Reading a nanobody interface with a putative acyl carrier protein

The target is a putative acyl carrier protein from Enterobacteriaceae, possibly a single domain of it. Its site combines helices and loops, with exposed hydrophobic side chains bordered by acidic ones.

Target sequence: MVNREIVMDYILSCLQDLVENGVEIKPDSDLVNDLGLESIKVMDLLMMLEDRFDISIPINILLNVKPPAQLMETLLPWLENK

Starting nanobody sequence: QVQLVESGGGSVQAGGSLRLSCAASGTLDNVLYLGWFRQAPGKEREGVAALEVEDGATYYADSVKGRFTVSLDNAKNTVYLQMNSLKPEDTALYYCAALKVIEDPSGYPMLRFYWGQGTQVTVSA

This is the structural model for those sequences.
């Protein structure tokens, strides 16, 4: 069974690498408005998630930019099926 | 389902220019983005430039804005990266990438990256 904590920790770690220094990253931070991620950095995040978890990413992540907690919740059903 | 072949890499002095090409075979149907990533020695792969296939909008990493231009020739299914004012920091293996909509076993739309083999760009001081 996929561990929710492992998924959340990885998402936050990826965001730490992608976001400017000094910006606080929380599970409810808005990727664009709070963290300032440009579209190219969102693609970096998707690449990192695909590589780490060996899954395709649900399209609704692109359609609605989500906080890290919602991103984790969106991914979990697909990870549990592995 | 989509195959990507890069070309155009090489060695150039700082201040020079190169143009990378990426020929896509197969269909561009359901490809949302075409673009370029790069990986420098000792660094992680990072996004450089991307183009939305449907409307032609382009996106660039801050480090390359104003110097690099991504474009798509739909008739040839070829995406280009024009790199001007090259710096030693641009030295990397450059990958063409496609982000495509696919279906999971249940028929739900998902996203998947497709990658080329990479082409080396080396910029000497």
């Amino acid at each position: 069974m996929v561990n929710r904590e492992i998924v959340m920790d990885y998402i936050l770690s990826c965001l730490q690498d992608l976001v400017e220094n000094g910006v606080e990253i929380k599970p409810d931070s808005d990727l664009v408005n709070d963290l300032g991620l440009e579209s190219i950095k969102v693609m970096d995040l998707l690449m990192m998630l695909e590589d780490r978890f060996d899954i395709s990413i649900p399209i609704n992540i692109l359609l609605n930019v989500k906080p890290p907690a919602q991103l984790m919740e969106t991914l979990l059903p697909w990870l549990e099926n592995k | 389902q989509v195959q990507l072949v890069e070309s155009g890499g090489g060695s150039v002095q700082a201040g020079g220019s190169l143009r990378l090409s990426c020929a896509a075979s197969g269909t561009l149907d359901n490809v949302l983005y075409l673009g370029w990533f790069r990986q420098a020695p000792g660094k992680e792969r990072e996004g450089v430039a991307a183009l939305e296939v449907e409307d032609g909008a382009t996106y660039y990493a801050d480090s390359v804005k104003g110097r690099f231009t991504v474009s798509l020739d739909n008739a040839k299914n070829t995406v280009y990266l024009q790199m001007n004012s090259l710096k030693p920091e641009d030295t990397a293996l450059y990958y063409c990438a496609a982000l495509k909509v696919i279906e999971d076993p249940s028929g739900y739309p998902m996203l998947r990256f497709y990658w080329g083999q990479g082409t080396q760009v080396t910029v000497s001081a």

Every complex here is a computer model, so structures and binding outcomes alike are predictions, not measurements. Numbering runs sequentially along each chain, not by an antibody scheme. Residues belong to the nanobody unless marked as the target's. The starting nanobody is the first working design.

1. Q: What does p.Asp29Ser/p.Met110Gln do? Asp29 in CDR1 has no steady contact, while Met110 in CDR3 packs against target Ser56, Ile57, Pro58 and Trp78. A: The pair is predicted to be deleterious, and no reliable binding pose emerges. A polar amide probably suits this largely hydrophobic patch poorly, though the edits are not separated.

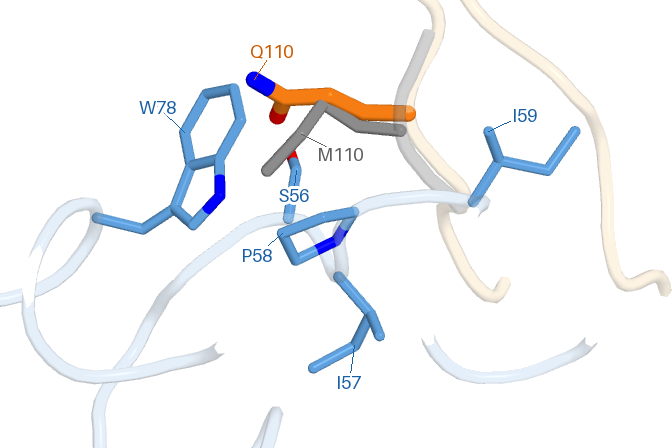
Edit p.Met110Gln beside target Ser56, Ile57, Pro58 and Trp78, with the old side chain gray, the new orange and target residues blue. Here and below, any dashes link polar atoms that lie close in one sampled model; some don't hold up in repeat predictions, and the text doesn't count them.

2. Q: Tyr59 in CDR2 rests on target Ser39, and Ile102 in CDR3 grazes target Ser56. How does p.Tyr59Trp/p.Ile102Leu fare? A: It is predicted to be neutral and is not kept. Trp59 still meets target Ser39, and Leu102 has no steady contact, so the larger ring seems to gain nothing.

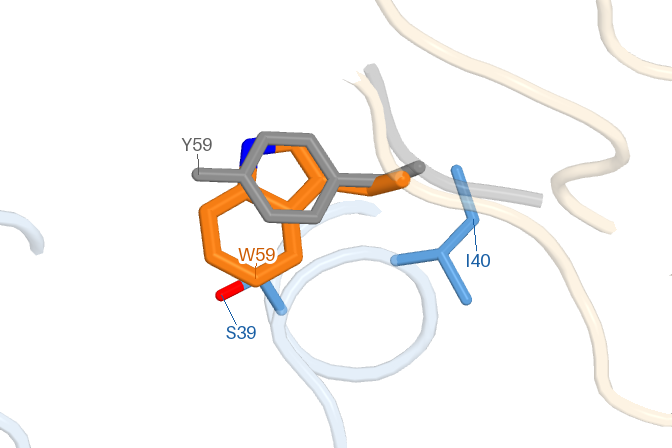
Edit p.Tyr59Trp near target Ser39 and Ile40.

3. Q: What follows from p.Tyr33Gly/p.Val101Ile/p.Ile102Leu/p.Met110Ala? Tyr33 in CDR1 contacts target Met43, Val101 contacts target Ile59, Ile102 brushes target Ser56, and Met110 covers the patch around target Pro58. A: The set is predicted to be strongly deleterious. The model finds no convincing pose, plausibly because glycine and alanine strip away two packing side chains at once.

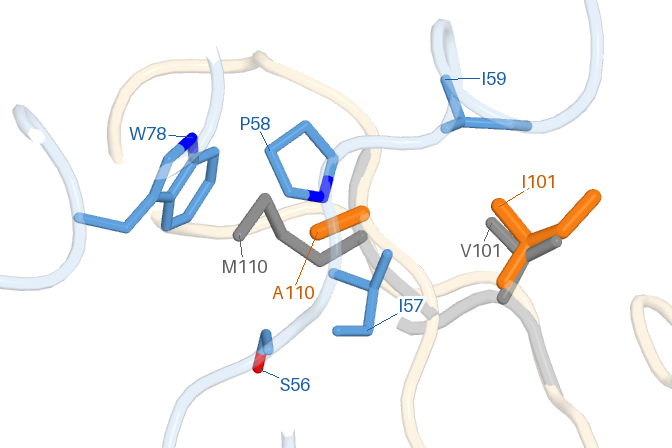
Edits p.Met110Ala and p.Val101Ile beside target residues Ser56 to Ile59 and Trp78.

4. Q: Phe113 in CDR3 lies against target Leu46, Met47 and Glu50, and its backbone hydrogen-bonds to that glutamate. What about p.Phe113Leu? A: This edit alone is predicted to be strongly deleterious, leaving no dependable pose. Leucine is hydrophobic too, so the target helix apparently needs the breadth of an aromatic ring.

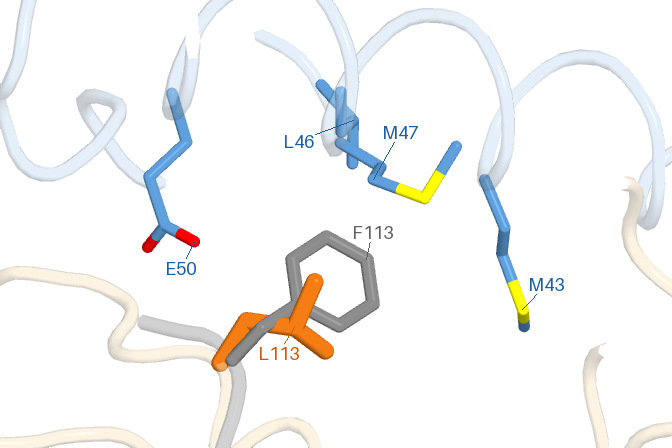
Edit p.Phe113Leu, overlaid on the earlier pose, with target Met43, Leu46, Met47 and Glu50.

5. Q: Leu111 in CDR3 shares a backbone hydrogen bond with target Ile57 and packs against target Ile59 and Leu62. Does p.Leu111Ile matter? A: It is predicted to be beneficial and gives the new working design. Ile111 keeps those contacts and adds packing against target Ile57. Branching nearer the backbone likely fits this hydrophobic recess better.

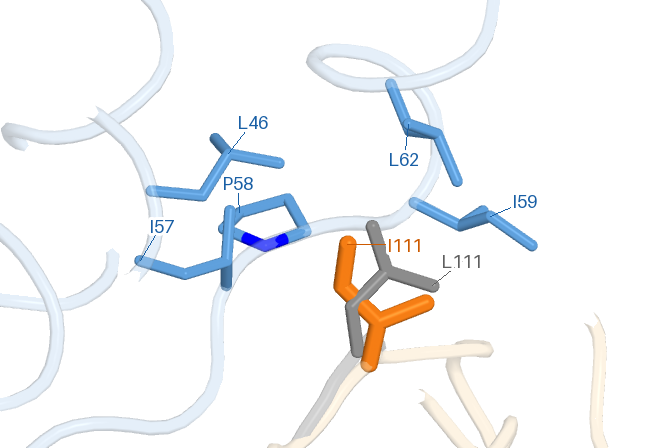
Edit p.Leu111Ile among target Leu46, Ile57, Ile59 and Leu62.

6. Q: What is the effect of p.Tyr33Ile/p.Tyr59Arg/p.Tyr108Leu/p.Pro109Thr? Tyr33 now touches target Met43 and Leu62, Tyr59 target Ser39, and Tyr108 target Trp78. Pro109 packs on target Ile59 and bonds to it backbone to backbone. A: The combination is predicted to be deleterious. Most contacts persist and Phe37 gains target Met43, but Ile33 misses target Leu62 and Arg112 loses a hydrogen bond to target Ser56. Removing three aromatic rings may thin the packing.

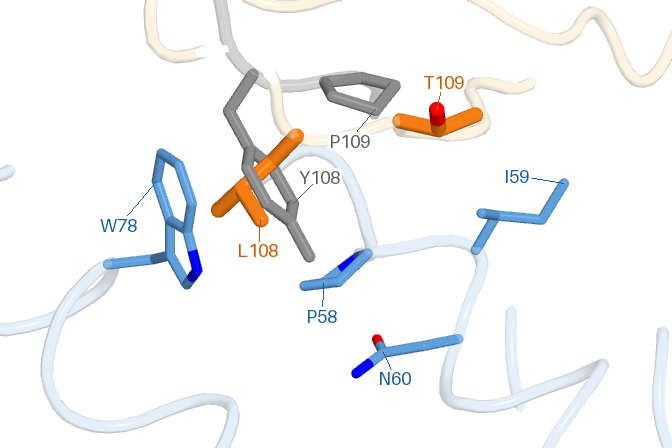
Edits p.Pro109Thr and p.Tyr108Leu near target Pro58, Ile59 and Trp78.

7. Q: With Tyr33 on target Met43 and Leu62, and Ile102 skimming target Ser56, how does p.Tyr33Arg/p.Ile102His compare? A: Predicted to be beneficial, it becomes the working design. His102 hydrogen-bonds to target Ser56, Arg33 retains only target Met43, Phe37 picks up that methionine, and Val101 loosens from target Ile59. The new bond may help, as may positive charge near an acidic target, but neither edit is isolated.

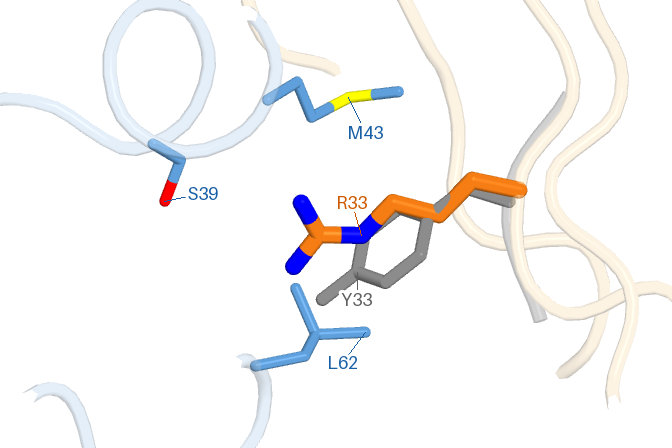
Edit p.Tyr33Arg near target Ser39, Met43 and Leu62.

8. Q: Arg112 in CDR3 hydrogen-bonds to target Ser56. What does p.Arg112Lys change? A: The swap is predicted to be neutral, so arginine stays. Lys112 only brushes target Glu50 and Ser56, while Leu99 gains packing on target Leu62. A flexible, positive side chain may matter more than that particular bond.

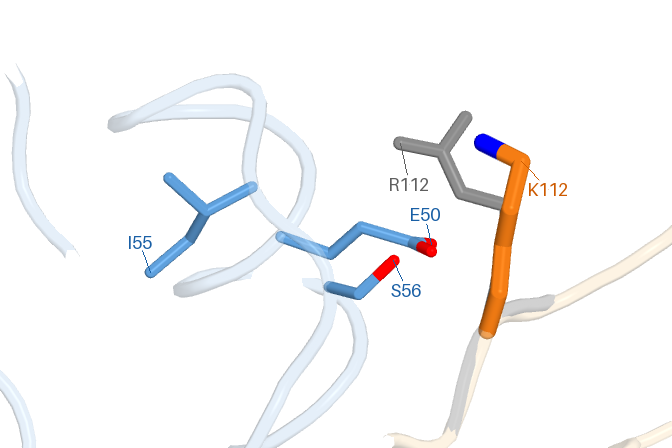
Edit p.Arg112Lys near target Glu50, Ile55 and Ser56.

9. Q: How does p.Arg33Leu/p.Met110Val/p.Ile111Trp/p.Phe113Asn fare? Arg33 contacts target Met43, Met110 the patch around target Pro58, Ile111 the recess by target Leu62, and Phe113 the target helix from Met43 to Glu50. A: It is predicted to be strongly deleterious, with no trustworthy pose. Losing the ring at 113 could suffice, judging by design 4, and tryptophan may crowd the recess.

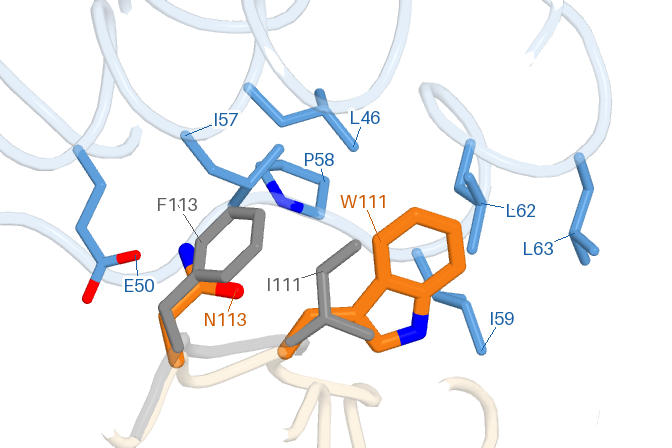
Edits p.Ile111Trp and p.Phe113Asn, overlaid on the earlier pose, with target Leu46, Glu50, Ile57, Ile59 and Leu62.

10. Q: Met110 reaches target Pro58 and Trp78, and Phe113 covers target Met43, Leu46, Met47 and Glu50. What about p.Met110Leu/p.Phe113Trp? A: This pair is predicted to be neutral and is set aside. Leu110 preserves methionine's contacts. Trp113 trades packing on target Glu50 for a hydrogen bond to the backbone of target Met43. Arg33 leaves that methionine, and Arg112 forms a salt bridge with target Asp54. Both replacements probably retain enough size and hydrophobicity.

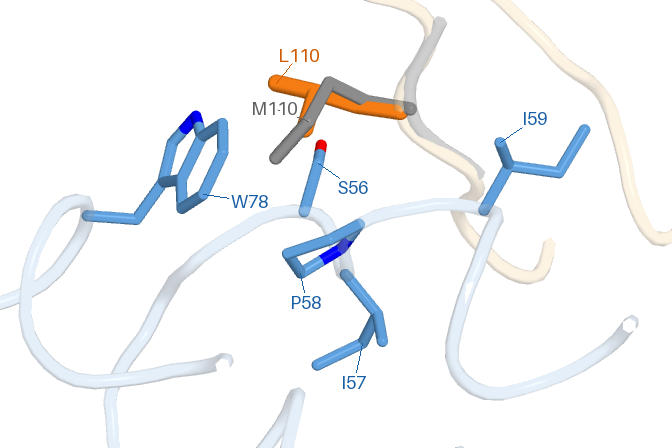
Edit p.Met110Leu beside target Ser56, Ile57, Pro58 and Trp78.

11. Q: Leu99 in CDR3 grazes target Leu62, and Met110 spans target Ser56 to Pro58 and Trp78. What does p.Leu99Phe/p.Met110Val do? A: The result is predicted to be strongly deleterious, although Val110 keeps the same partners. Phe99 and Tyr59 now meet target Met43, Phe37 and Phe113 lose it, and the His102 bond disappears. The new ring may displace its neighbors, or valine may be too short to pack well.

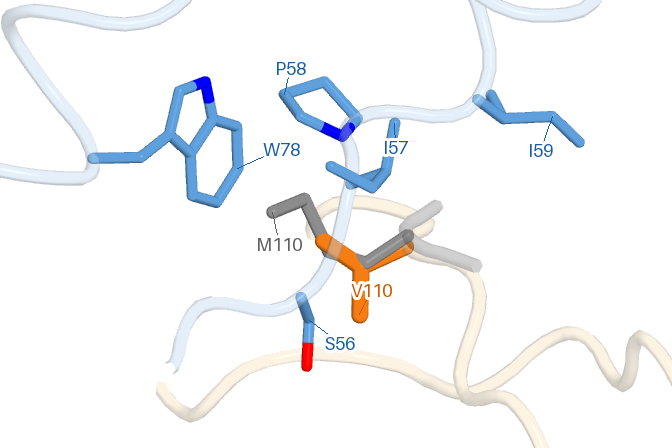
Edit p.Met110Val beside target Ser56, Ile57, Pro58 and Trp78.

12. Q: What happens with p.Arg112Tyr, at the residue that hydrogen-bonds to target Ser56? A: On its own it is predicted to be strongly deleterious, and no credible pose remains. Since lysine is tolerated, the likely cause is lost positive charge near target Glu50, or an ill-fitting rigid ring.

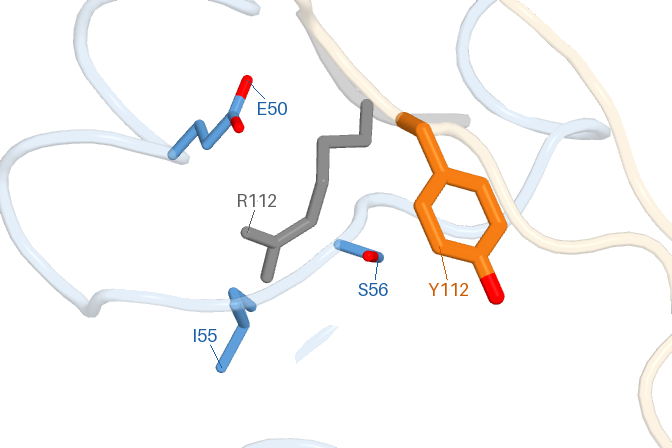
Edit p.Arg112Tyr, overlaid on the earlier pose, with target Glu50, Ile55 and Ser56.

13. Q: Pro109 holds target Ile59 through packing and a backbone hydrogen bond. How does p.Pro109Val compare? A: Valine is predicted to be neutral and is not adopted. Both interactions survive, suggesting that the proline ring is dispensable. Elsewhere, Arg112 gains a salt bridge to target Asp54 and Tyr108 slips off target Pro58.

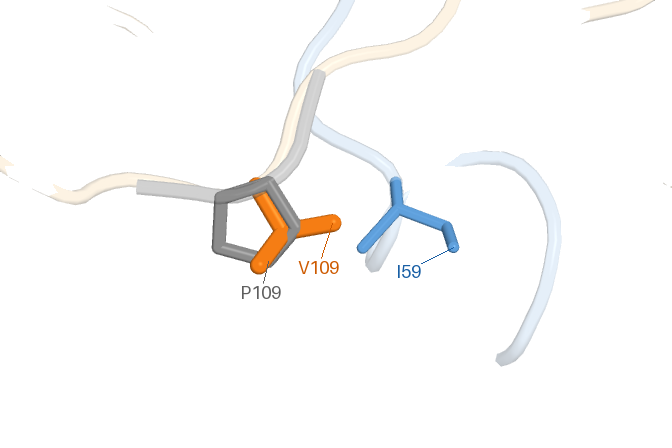
Edit p.Pro109Val beside target Ile59.

14. Q: Pro109 sits on target Ile59, and Ile111 among target Ile57, Ile59 and Leu62. What comes of p.Pro109Met/p.Ile111Tyr? A: Together they are predicted to be strongly deleterious. Tyr111 adds packing and a hydrogen bond with target Leu46, but Met109 keeps only its backbone bond, His102 loses target Ser56, and Asp104 loses target Trp78. The bulky ring may push the loop out of place despite its added contacts.

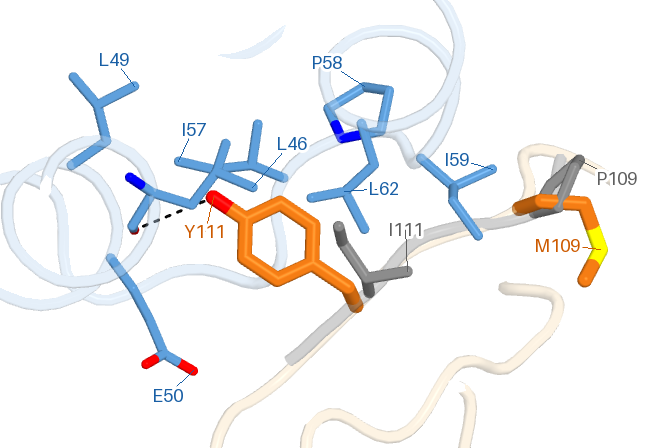
Edits p.Ile111Tyr and p.Pro109Met near target Leu46, Ile57, Ile59 and Leu62.

15. Q: What about p.Arg33Tyr/p.His102Ile/p.Pro109Glu/p.Ile111Leu? The outgoing residues contact, in order, target Met43, Ser56, Ile59 and the recess beside Ile57. A: This design, the starting sequence plus Glu109, is predicted to be strongly deleterious. Glu109 still holds target Ile59, but the hydrogen bond from 102 and the packing of 111 on target Ile57 vanish. Undoing earlier gains probably hurts, and the added negative charge may too.

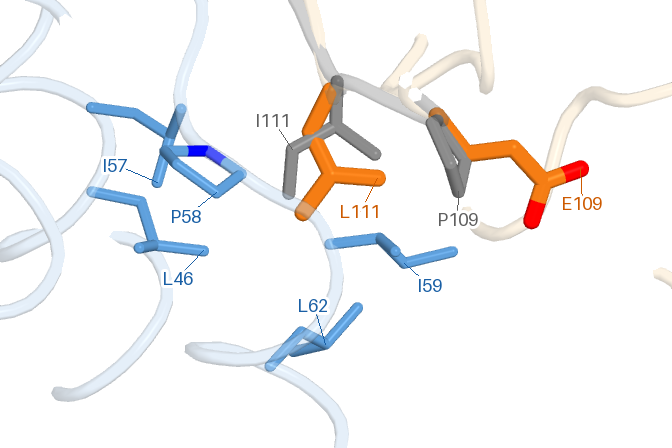
Edits p.Ile111Leu and p.Pro109Glu near target Leu46, Ile57, Ile59 and Leu62.

16. Q: Ala50 in CDR2 touches target Met43, Val101 grazes target Ile59, Tyr108 rests on target Pro58 and Trp78, and Pro109 holds target Ile59. What does p.Ala50Phe/p.Val101Thr/p.Tyr108Phe/p.Pro109Thr do? A: The set is predicted to be beneficial and becomes the working design. Phe50 extends to target Ile40, Leu99 gains target Met43, and Ile111 gains target Leu46. Both threonines preserve their predecessors' contacts, while Phe108 keeps only target Trp78. Fuller hydrophobic packing is a plausible reason, though no single edit can be credited.

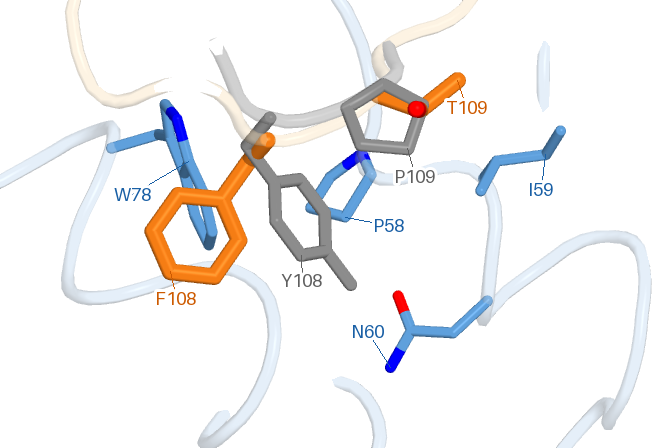
Edits p.Pro109Thr and p.Tyr108Phe near target Pro58, Ile59 and Trp78.

17. Q: Thr109 holds target Ile59, and Phe113 covers target Met43, Leu46, Met47 and Glu50. How does p.Thr109Glu/p.Phe113Leu fare? A: It is predicted to be strongly deleterious. Both backbone bonds remain, but Leu113 packs only on target Met47, and Phe50 loses target Ile40. The shrunken footprint at 113 fits design 4, though Glu109 may contribute.

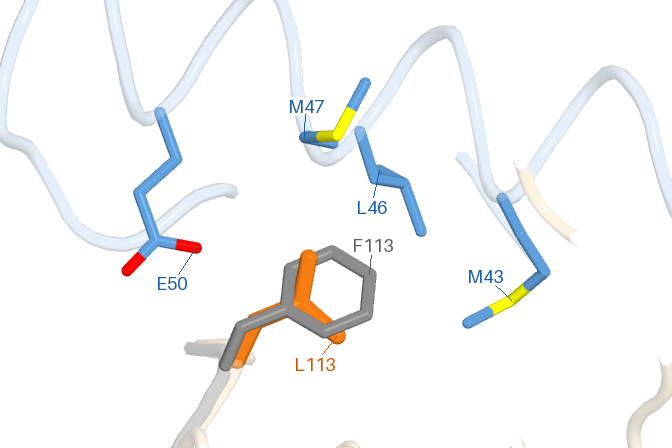
Edit p.Phe113Leu against target Met43, Leu46, Met47 and Glu50.

Design 16 is the best overall, carrying p.Tyr33Arg/p.Ala50Phe/p.Val101Thr/p.Ile102His/p.Tyr108Phe/p.Pro109Thr/p.Leu111Ile. It is predicted to be a large improvement on the start, with a confidently modeled interface.

Final sequence: QVQLVESGGGSVQAGGSLRLSCAASGTLDNVLRLGWFRQAPGKEREGVAFLEVEDGATYYADSVKGRFTVSLDNAKNTVYLQMNSLKPEDTALYYCAALKTHEDPSGFTMIRFYWGQGTQVTVSA

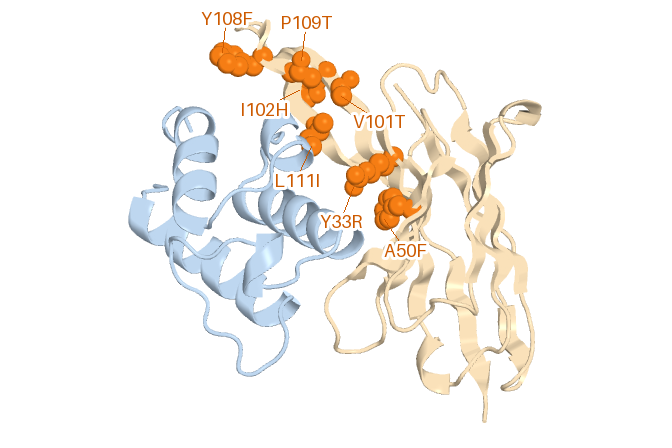
The final complex, with the target pale blue, the nanobody pale orange and side chains that differ from the start as orange spheres.

For this target, the predictions favor an interface carried by CDR3 positions 109 to 113, with backbone bonds to target Ile57, Ile59 and Glu50. They prefer a compact residue at 109, methionine or perhaps leucine at 110, isoleucine at 111, a positive side chain at 112 and an aromatic ring at 113. Arg33 with His102, and Phe50 with its accompanying edits, are favored as groups, while framework Phe37, Arg45 and Trp115 cover target Met47. The predictions most clearly discourage leucine at 113 and tyrosine at 112. Short or polar residues at 110, bulky rings at 99 or 111, and glutamate at 109 also look unfavorable, though they appear only alongside other edits.